# Substitutions in a minibinder against a zinc ribbon domain-containing protein

The target is a zinc ribbon domain-containing protein from Eubacteriales.

Target sequence: MIDKLSDAVYQSMQQIGKKTSEILEVNKLNLSINKRKREIDELYEALGKYVYKYIQQYNNLTREDIDQYFNKIAFLQKDIETLEKLVLSVQNVLHCTHCKVEFDEEISYCPLCGRYIKK

Starting binder sequence: SLRRRLRRILRRARRVASSPLGQTVIQNAQLNLDYLDENDEENEYDVAQVNSVEALADEAIEEAANQ

Computed backbone of the complex, before any changes:
């Protein structure tokens, strides 16, 4: 009896510690993602202002003229993609994009719709 | 404002600071306050984050009430 109660308390404390550590890590990753989304929004605004002013002055525009904005945005988008994958990895969660249901075990196919789930 | 909401969440979470989940709420709320101090405008991403921290605070308070 005492050994069983001690094990249950220990397992509960392990689960609480793992859950709280996971929650804190996910919060930090989400703030990093939000920061990059803000930077992209700022680049969109700067690009819009640049394009308007440039066409007003030169009456044309080429891809080369805006490459610096494009490259910065693409880099940040890749960073966000990487961070979003880290969030899922920290949660150790599989997700069916069709049914929008999360699974906490390794499964290959969604039991609801049958689609392949890739970790 | 979202800063005012976060300070309220902190006050609520401090009443359950003896629990690990309560301490997690305090840390998350403080991280979000620090993040918002670097920005002048609130957007939909910021609102979603604060809603999540608030939900976690509600869970921590409920957990403590059941102890």
């Amino acid at each position: 009896m005492i050994d069983k109660l001690s094990d249950a308390v220990y397992q509960s404390m392990q689960q609480i510690g793992k859950k709280t550590s996971e929650i804190l890590e996910v919060n930090k990753l989400n703030l990093s993602i939000n920061k990059r989304k803000r930077e992209i929004d700022e680049l969109y605004e700067a690009l819009g202002k640049y394009v308007y002013k440039y066409i007003q002055q030169y009456n044309n525009l080429t891809r080369e003229d805006i490459d610096q904005y494009f490259n910065k945005i693409a880099f940040l988008q890749k960073d966000i993609e990487t961070l979003e994958k880290l969030v899922l990895s920290v949660q150790n969660v599989l997700h069916c994009t069709h049914c929008k249901v999360e699974f906490d075990e390794e499964i290959s196919y969604c039991p609801l719709c049958g689609r392949y789930i890739k970790k | 404002s979202l800063r005012r909401r976060l300070r309220r969440i902190l006050r609520r979470a401090r009443r359950v600071a003896s629990s690990p989940l309560g301490q997690t709420v305090i840390q998350n709320a403080q991280l979000n306050l620090d993040y918002l101090d670097e920005n002048d405008e609130e957007n939909e991403y910021d609102v979603a984050q604060v809603n999540s921290v608030e939900a976690l605070a509600d869970e921590a308070i409920e957990e403590a009430a059941n102890q």

None of these binders has been made or assayed, and all structures and binding effects are predictions.

## 1. L31S+Y35M

In the starting binder, the first parent, helix 2 residue Leu31 packs against target Lys28, and Tyr35 against target Leu31 and Lys35. In the prediction, L31S+Y35M seems to hurt binding. The variant has no reliable pose. Both side chains shrink, which probably removes useful packing, but their effects cannot be separated.

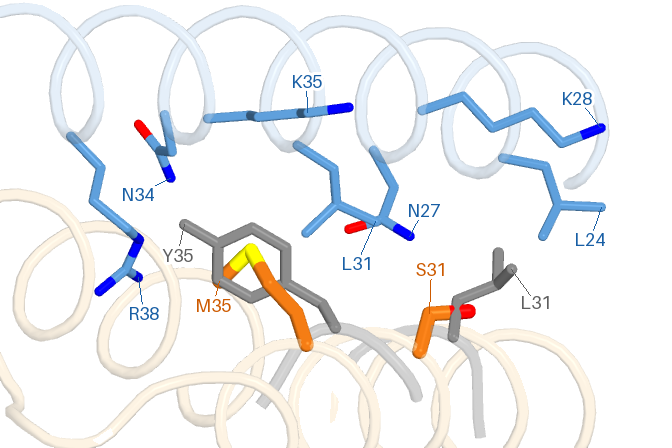
L31S+Y35M near target Lys28, Leu31 and Lys35, with old side chains gray, new ones orange and target residues blue. These views use one predicted model apiece and draw its polar contacts as dashes; the discussion ignores those that don't recur across predictions.

## 2. N39S+Q49R

Binder loop residue Asn39 rests on target Arg38, while Gln49 in helix 3 hydrogen-bonds to target Asn27 and contacts target Leu31. As far as predicted binding goes, N39S+Q49R is detrimental. The binder cannot be placed with confidence. Serine offers less surface, and arginine brings positive charge to a target face rich in it; either could be responsible.

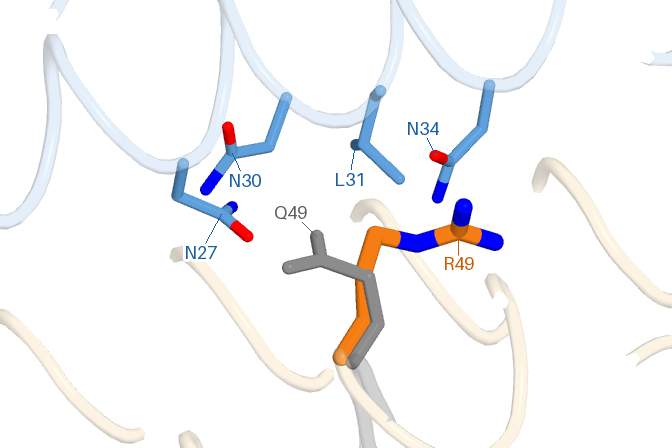
Q49R laid onto the parent's pose, near target Asn27, Asn30 and Leu31.

## 3. T24Y+N39E

Binder Thr24, in helix 2, packs against target Thr20 and Ile23, and binder Asn39 against target Arg38. The T24Y+N39E variant is predicted to associate less readily than the parent. Its pose is uncertain. Glutamate could in principle pair with Arg38, but any such benefit may be outweighed by tyrosine crowding the space threonine fills.

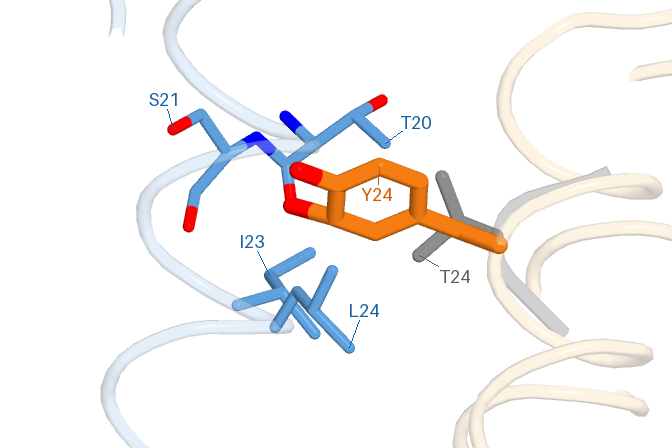
T24Y beside target Thr20, Ile23 and Leu24.

## 4. D46P

Binder Asp46, in helix 3, forms a salt bridge with target Arg38. The D46P change seems to hurt modelled binding. No dependable pose emerges. Proline removes the negative charge and lacks a backbone NH, so it may both break the ion pair and disturb the helix.

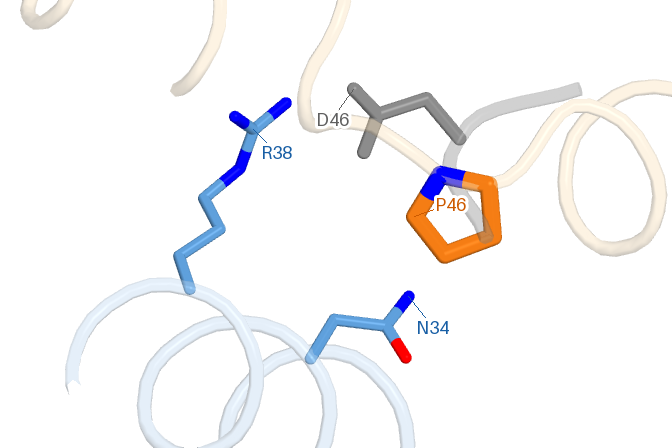
D46P laid onto the parent's pose, near target Asn34 and Arg38.

## 5. N39Y

Asn39 of the binder loop lies against target Arg38. With N39Y, predicted binding improves greatly, and this variant becomes the parent. Tyr39 keeps the same partner, and its ring plausibly gives the flat guanidinium group a broader surface to lie on. Elsewhere, binder Tyr45 gains a hydrogen bond to target Asp41, and binder Gln49 one to the backbone of target Asn27.

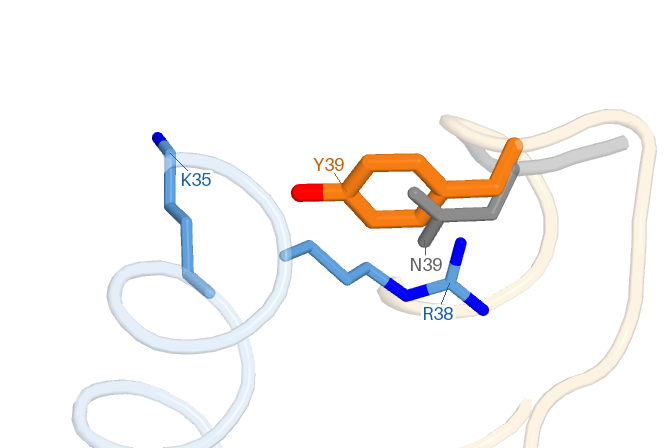
N39Y with target Lys35 and Arg38.

## 6. E41F+E42Q

In the binder loop, Glu41 makes a backbone hydrogen bond with target Arg38, which Glu42 only grazes. E41F+E42Q seems to hurt computed binding. Both contacts persist, but hydrogen bonds from binder Tyr35 to target Arg38 and from binder Gln49 to the target Asn27 backbone disappear. Removing negative charge near the arginine may weaken attraction even without breaking a salt bridge.

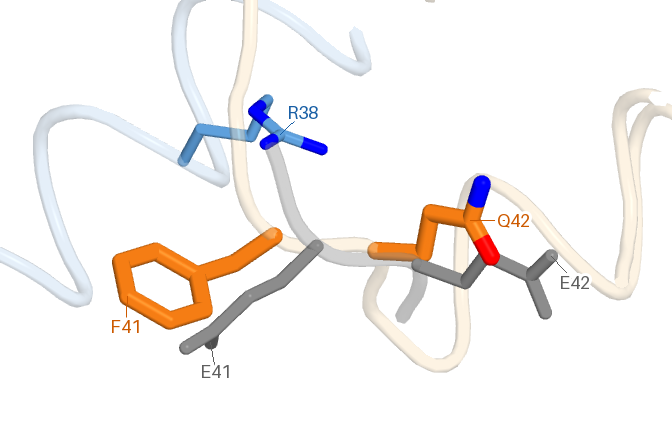
E41F+E42Q near target Arg38.

## 7. T24I+N28M

On binder helix 2, Thr24 contacts target Thr20 and Ile23, and Asn28 contacts target Asn27. For predicted binding to the target, T24I+N28M is roughly neutral, and the parent is retained. Ile24 additionally reaches target Leu24, and Met28 target Ile23. However, binder Leu56 leaves Ile23 and binder Glu59 loses its salt bridge with target Lys19, so gains and losses may cancel.

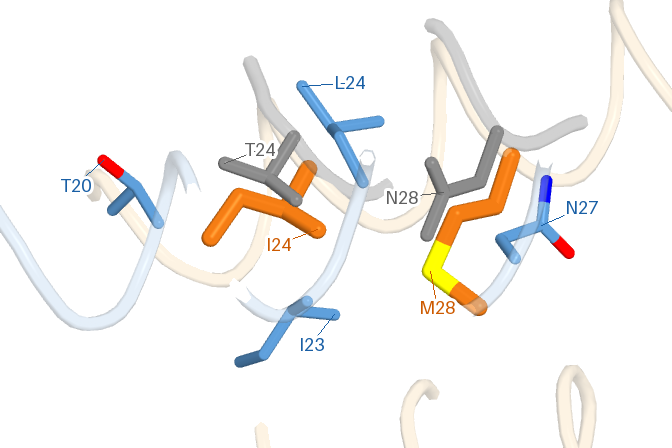
T24I+N28M against target Thr20, Ile23, Leu24 and Asn27.

## 8. N28S+D46Y

Binder Asn28 packs on target Asn27, and binder Asp46 pairs with target Arg38. The N28S+D46Y variant is expected to associate far less readily than the parent. Ser28 merely brushes the target, while Tyr46 and binder Leu31 now contact target Leu31. Arg38 loses the salt bridge and its hydrogen bonds with binder Tyr35 and Glu41. Sparse packing at position 28 probably compounds the loss of this polar network.

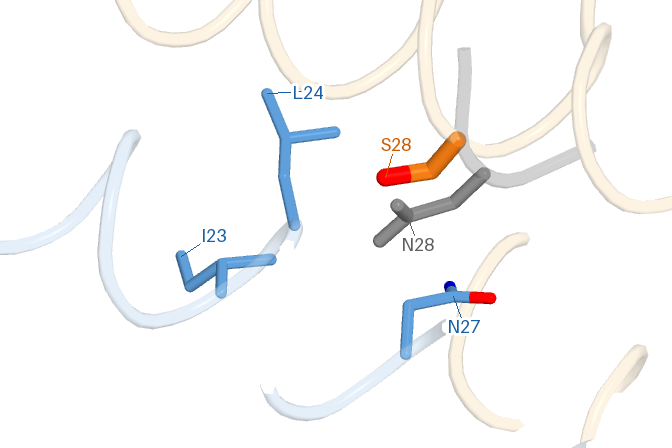
N28S near target Ile23, Leu24 and Asn27.

## 9. E59Q

Binder Glu59, in helix 3, forms a salt bridge with target Lys19. The E59Q change seems to do little to predicted binding and is not kept. Gln59 has no stable partner, while binder Asn32 gains contact with target Leu31. The ion pair appears dispensable, perhaps because it lies at the edge of the site.

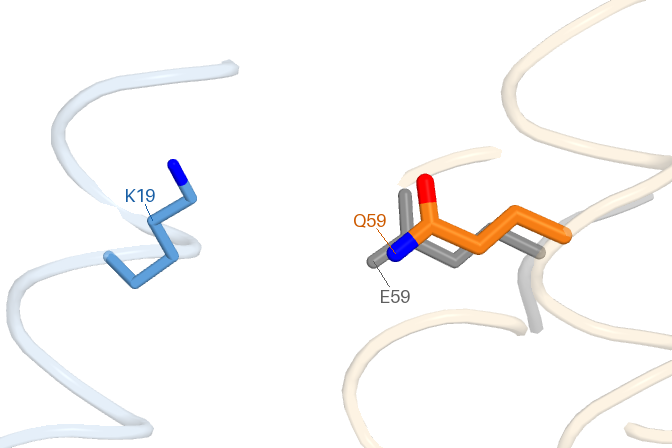
E59Q and target Lys19.

## 10. N28L+D46Y

The parent's Asn28 touches target Asn27, and its Asp46 bridges to target Arg38. With N28L+D46Y, modelled binding weakens. Leu28 packs against target Ile23, Leu24 and Asn27, and Tyr46 against target Leu31. Arg38 again loses its bonds with binder Tyr35 and Glu41, although binder Asp40 now pairs with it; Tyr35 also leaves target Lys35. This variant differs from variant 8 only at position 28 and suffers less, suggesting that leucine fills that space better than serine.

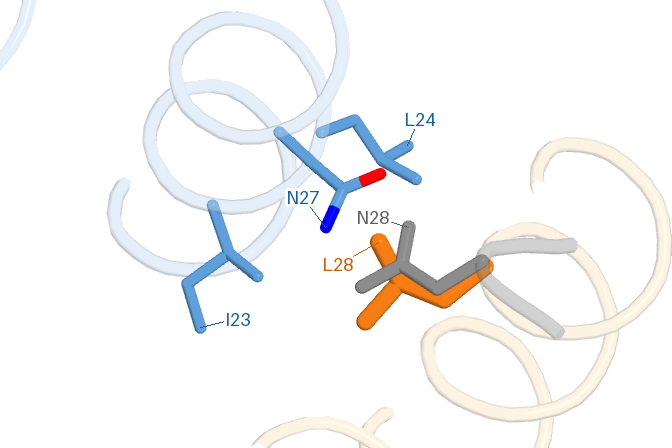
N28L against target Ile23, Leu24 and Asn27.

## 11. N32Y

Binder Asn32, in helix 2, hydrogen-bonds to target Asn27. N32Y seems to hurt predicted binding severely. No convincing pose is found. A small amide probably suits this central position, where a ring could both remove the hydrogen bond and hold the helices apart.

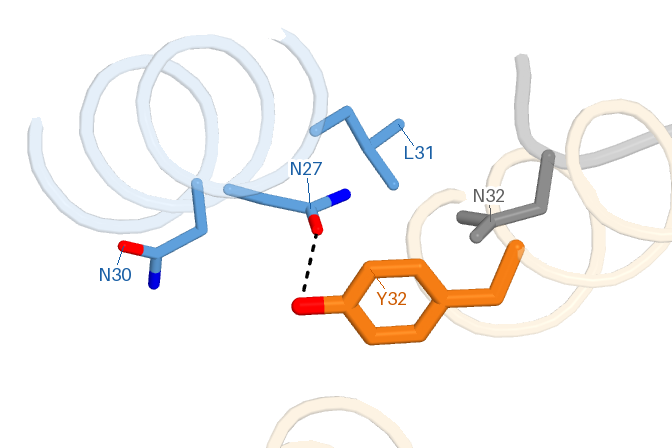
N32Y near target Asn27, Asn30 and Leu31.

## 12. L31P+E42L

Binder Leu31 lies against target Lys28, and loop residue Glu42 makes glancing contact with target Arg38. In terms of computed binding, L31P+E42L is strongly detrimental. The binder's placement becomes unreliable. Proline within helix 2 is the likelier cause, since it can distort the backbone, though the lost charge may contribute.

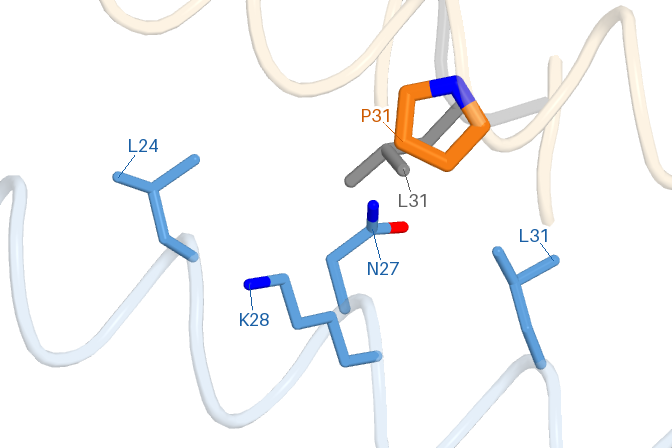
L31P near target Leu24, Asn27, Lys28 and Leu31.

## 13. N28M+L56F

Binder Asn28 contacts target Asn27, and Leu56 in helix 3 contacts target Ile23. The N28M+L56F variant is predicted to associate more readily than the parent and replaces it. Met28 spans target Ile23, Leu24 and Asn27, Phe56 stays on Ile23, and binder Asn32 reaches target Leu31. Fuller hydrophobic coverage seems to outweigh the loss of binder Thr24's contact with Ile23, Gln49's bond to the Asn27 backbone and Glu59's salt bridge. N28M also occurs in the neutral variant 7, but neither substitution is tested alone.

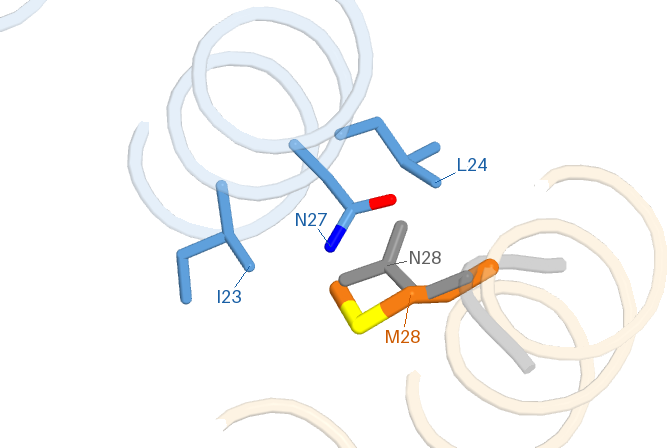
N28M against target Ile23, Leu24 and Asn27.

## 14. M28F

Binder Met28 covers target Ile23, Leu24 and Asn27. The M28F change seems to hurt greatly in the binding prediction. Phe28 keeps the hydrophobic partners but loses Asn27. Hydrophobicity alone appears insufficient: a rigid ring probably cannot follow this surface as flexible methionine does.

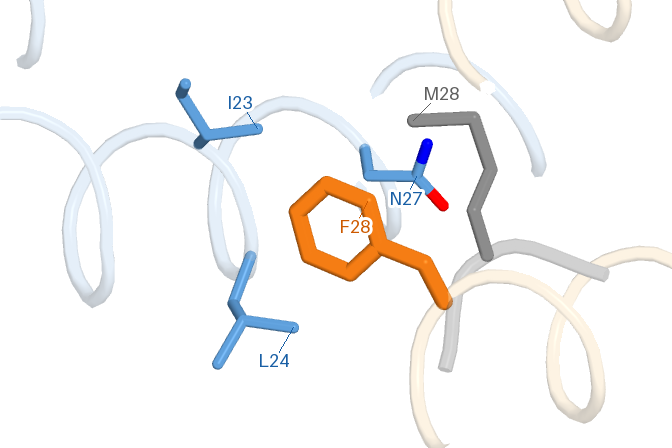
M28F beside target Ile23, Leu24 and Asn27.

## 15. V53K

Binder Val53, in helix 3, only just reaches target Asn27. With V53K, predicted binding weakens. Lys53 packs against Asn27, and target Ile23 regains binder Thr24 but loses Met28. The longer side chain may disturb neighboring packing while placing an unpaired charge in the interface.

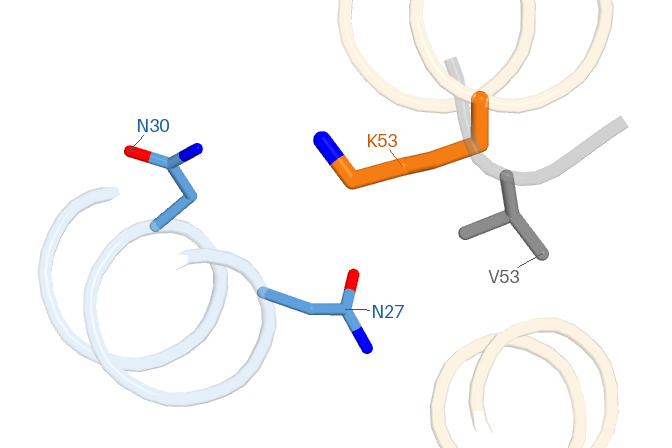
V53K near target Asn27 and Asn30.

## 16. E38A+Y39R

Binder Glu38, at the end of helix 2, skims target Lys35, and binder Tyr39 lies on target Arg38. E38A+Y39R seems to hurt modelled binding. Ala38 makes no lasting contact, and Arg39 still packs on Arg38 but sets like charges together. Binder Asn43 leaves Arg38, and binder Tyr45 loses a backbone hydrogen bond with target Asn34. Both substitutions make the binder more positive, which probably suits this basic patch poorly.

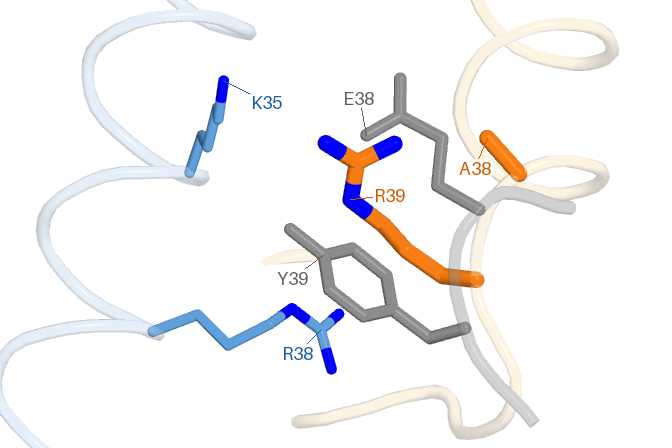
E38A+Y39R near target Lys35 and Arg38.

## 17. Y45D+S52F

In binder helix 3, Tyr45 packs against target Asn34, Lys37 and Asp41, with a hydrogen bond to Asp41 and a backbone one with Asn34. Binder Ser52 has no steady partner. As far as predicted binding goes, Y45D+S52F is beneficial, and it becomes the parent. Asp45 forms a salt bridge with Lys37, and Phe52 packs against target Ile23, Val26 and Asn27. Binder Tyr35 gains a hydrogen bond to the Asn34 backbone and Gln49 one to target Asn30, while Asn43 leaves target Arg38. Charge pairing, new hydrophobic coverage or both could account for the gain.

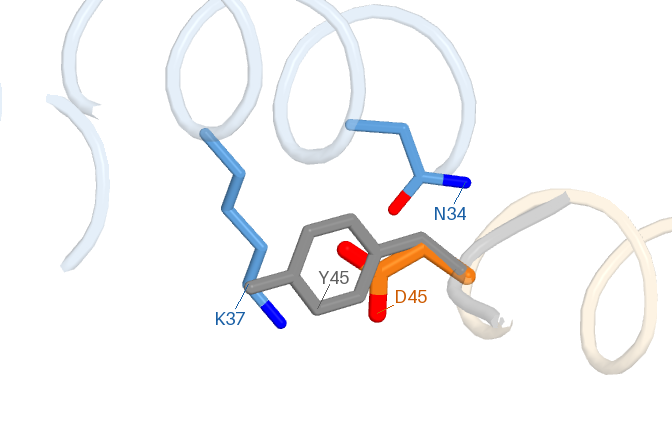
Y45D with target Asn34 and Lys37, the old binder laid onto the new pose.

## 18. T24H+M28Q

Binder Thr24 contacts target Thr20 and Leu24, and binder Met28 contacts target Ile23 and Asn27. The T24H+M28Q variant is computed to associate far less readily than the parent. The pose shifts, neither new residue holds a stable contact, and binder Tyr35 loses its bond to the target Asn34 backbone. These more polar side chains probably fail to anchor helix 2 on the hydrophobic patch.

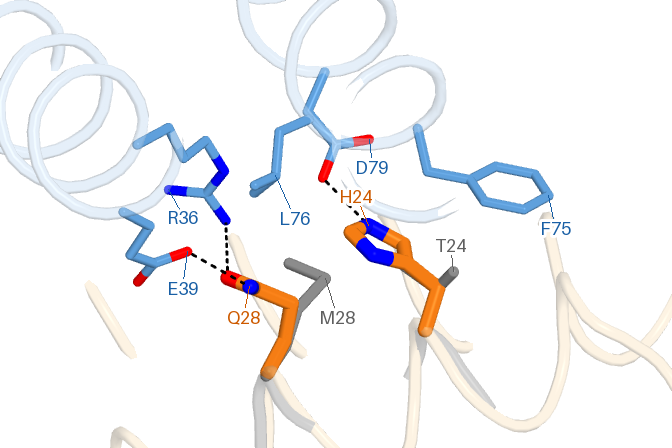
T24H+M28Q with target Arg36, Glu39, Phe75, Leu76 and Asp79, the old binder laid onto the new pose.

## Final design

The best design is variant 17, which carries N28M+N39Y+Y45D+S52F+L56F. It has a confidently modelled interface and is predicted to bind far better than the starting binder.

Final sequence: SLRRRLRRILRRARRVASSPLGQTVIQMAQLNLDYLDEYDEENEDDVAQVNFVEAFADEAIEEAANQ

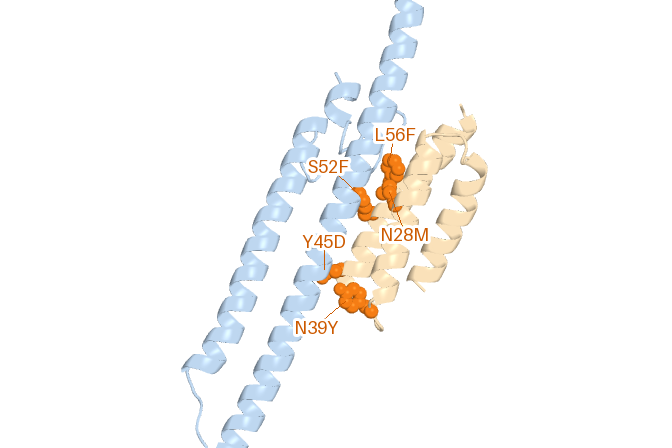
The final complex, with the target pale blue, the binder pale orange and side chains that differ from the start as orange spheres.

## What the predictions favor

The site runs along a target helix from Thr20 to Arg38. At its hydrophobic end, around Ile23, Leu24 and Val26, the predictions favor flexible methionine at binder position 28 and phenylalanines at 52 and 56, although each arrives with another substitution. Phenylalanine at 28 is disfavored, as are the variants with serine or glutamine there. Position 24 appears to suit threonine or isoleucine better than a ring.

In the middle, the predictions favor keeping the amides of binder Asn32 and Gln49, which hydrogen-bond to target Asn27, along with binder Leu31 and Tyr35, which pack on target Lys28, Leu31 and Lys35. Tyrosine at 32 and lysine at 53 are best avoided.

At the basic end, the favored arrangement is binder Tyr39 against target Arg38, the clearest single gain, with Asp46 paired to Arg38 and Asp45 to Lys37. Variants that remove nearby acids, add positive charge or put proline into a contacting helix all have weaker predicted binding, whereas the salt bridge to target Lys19 appears optional.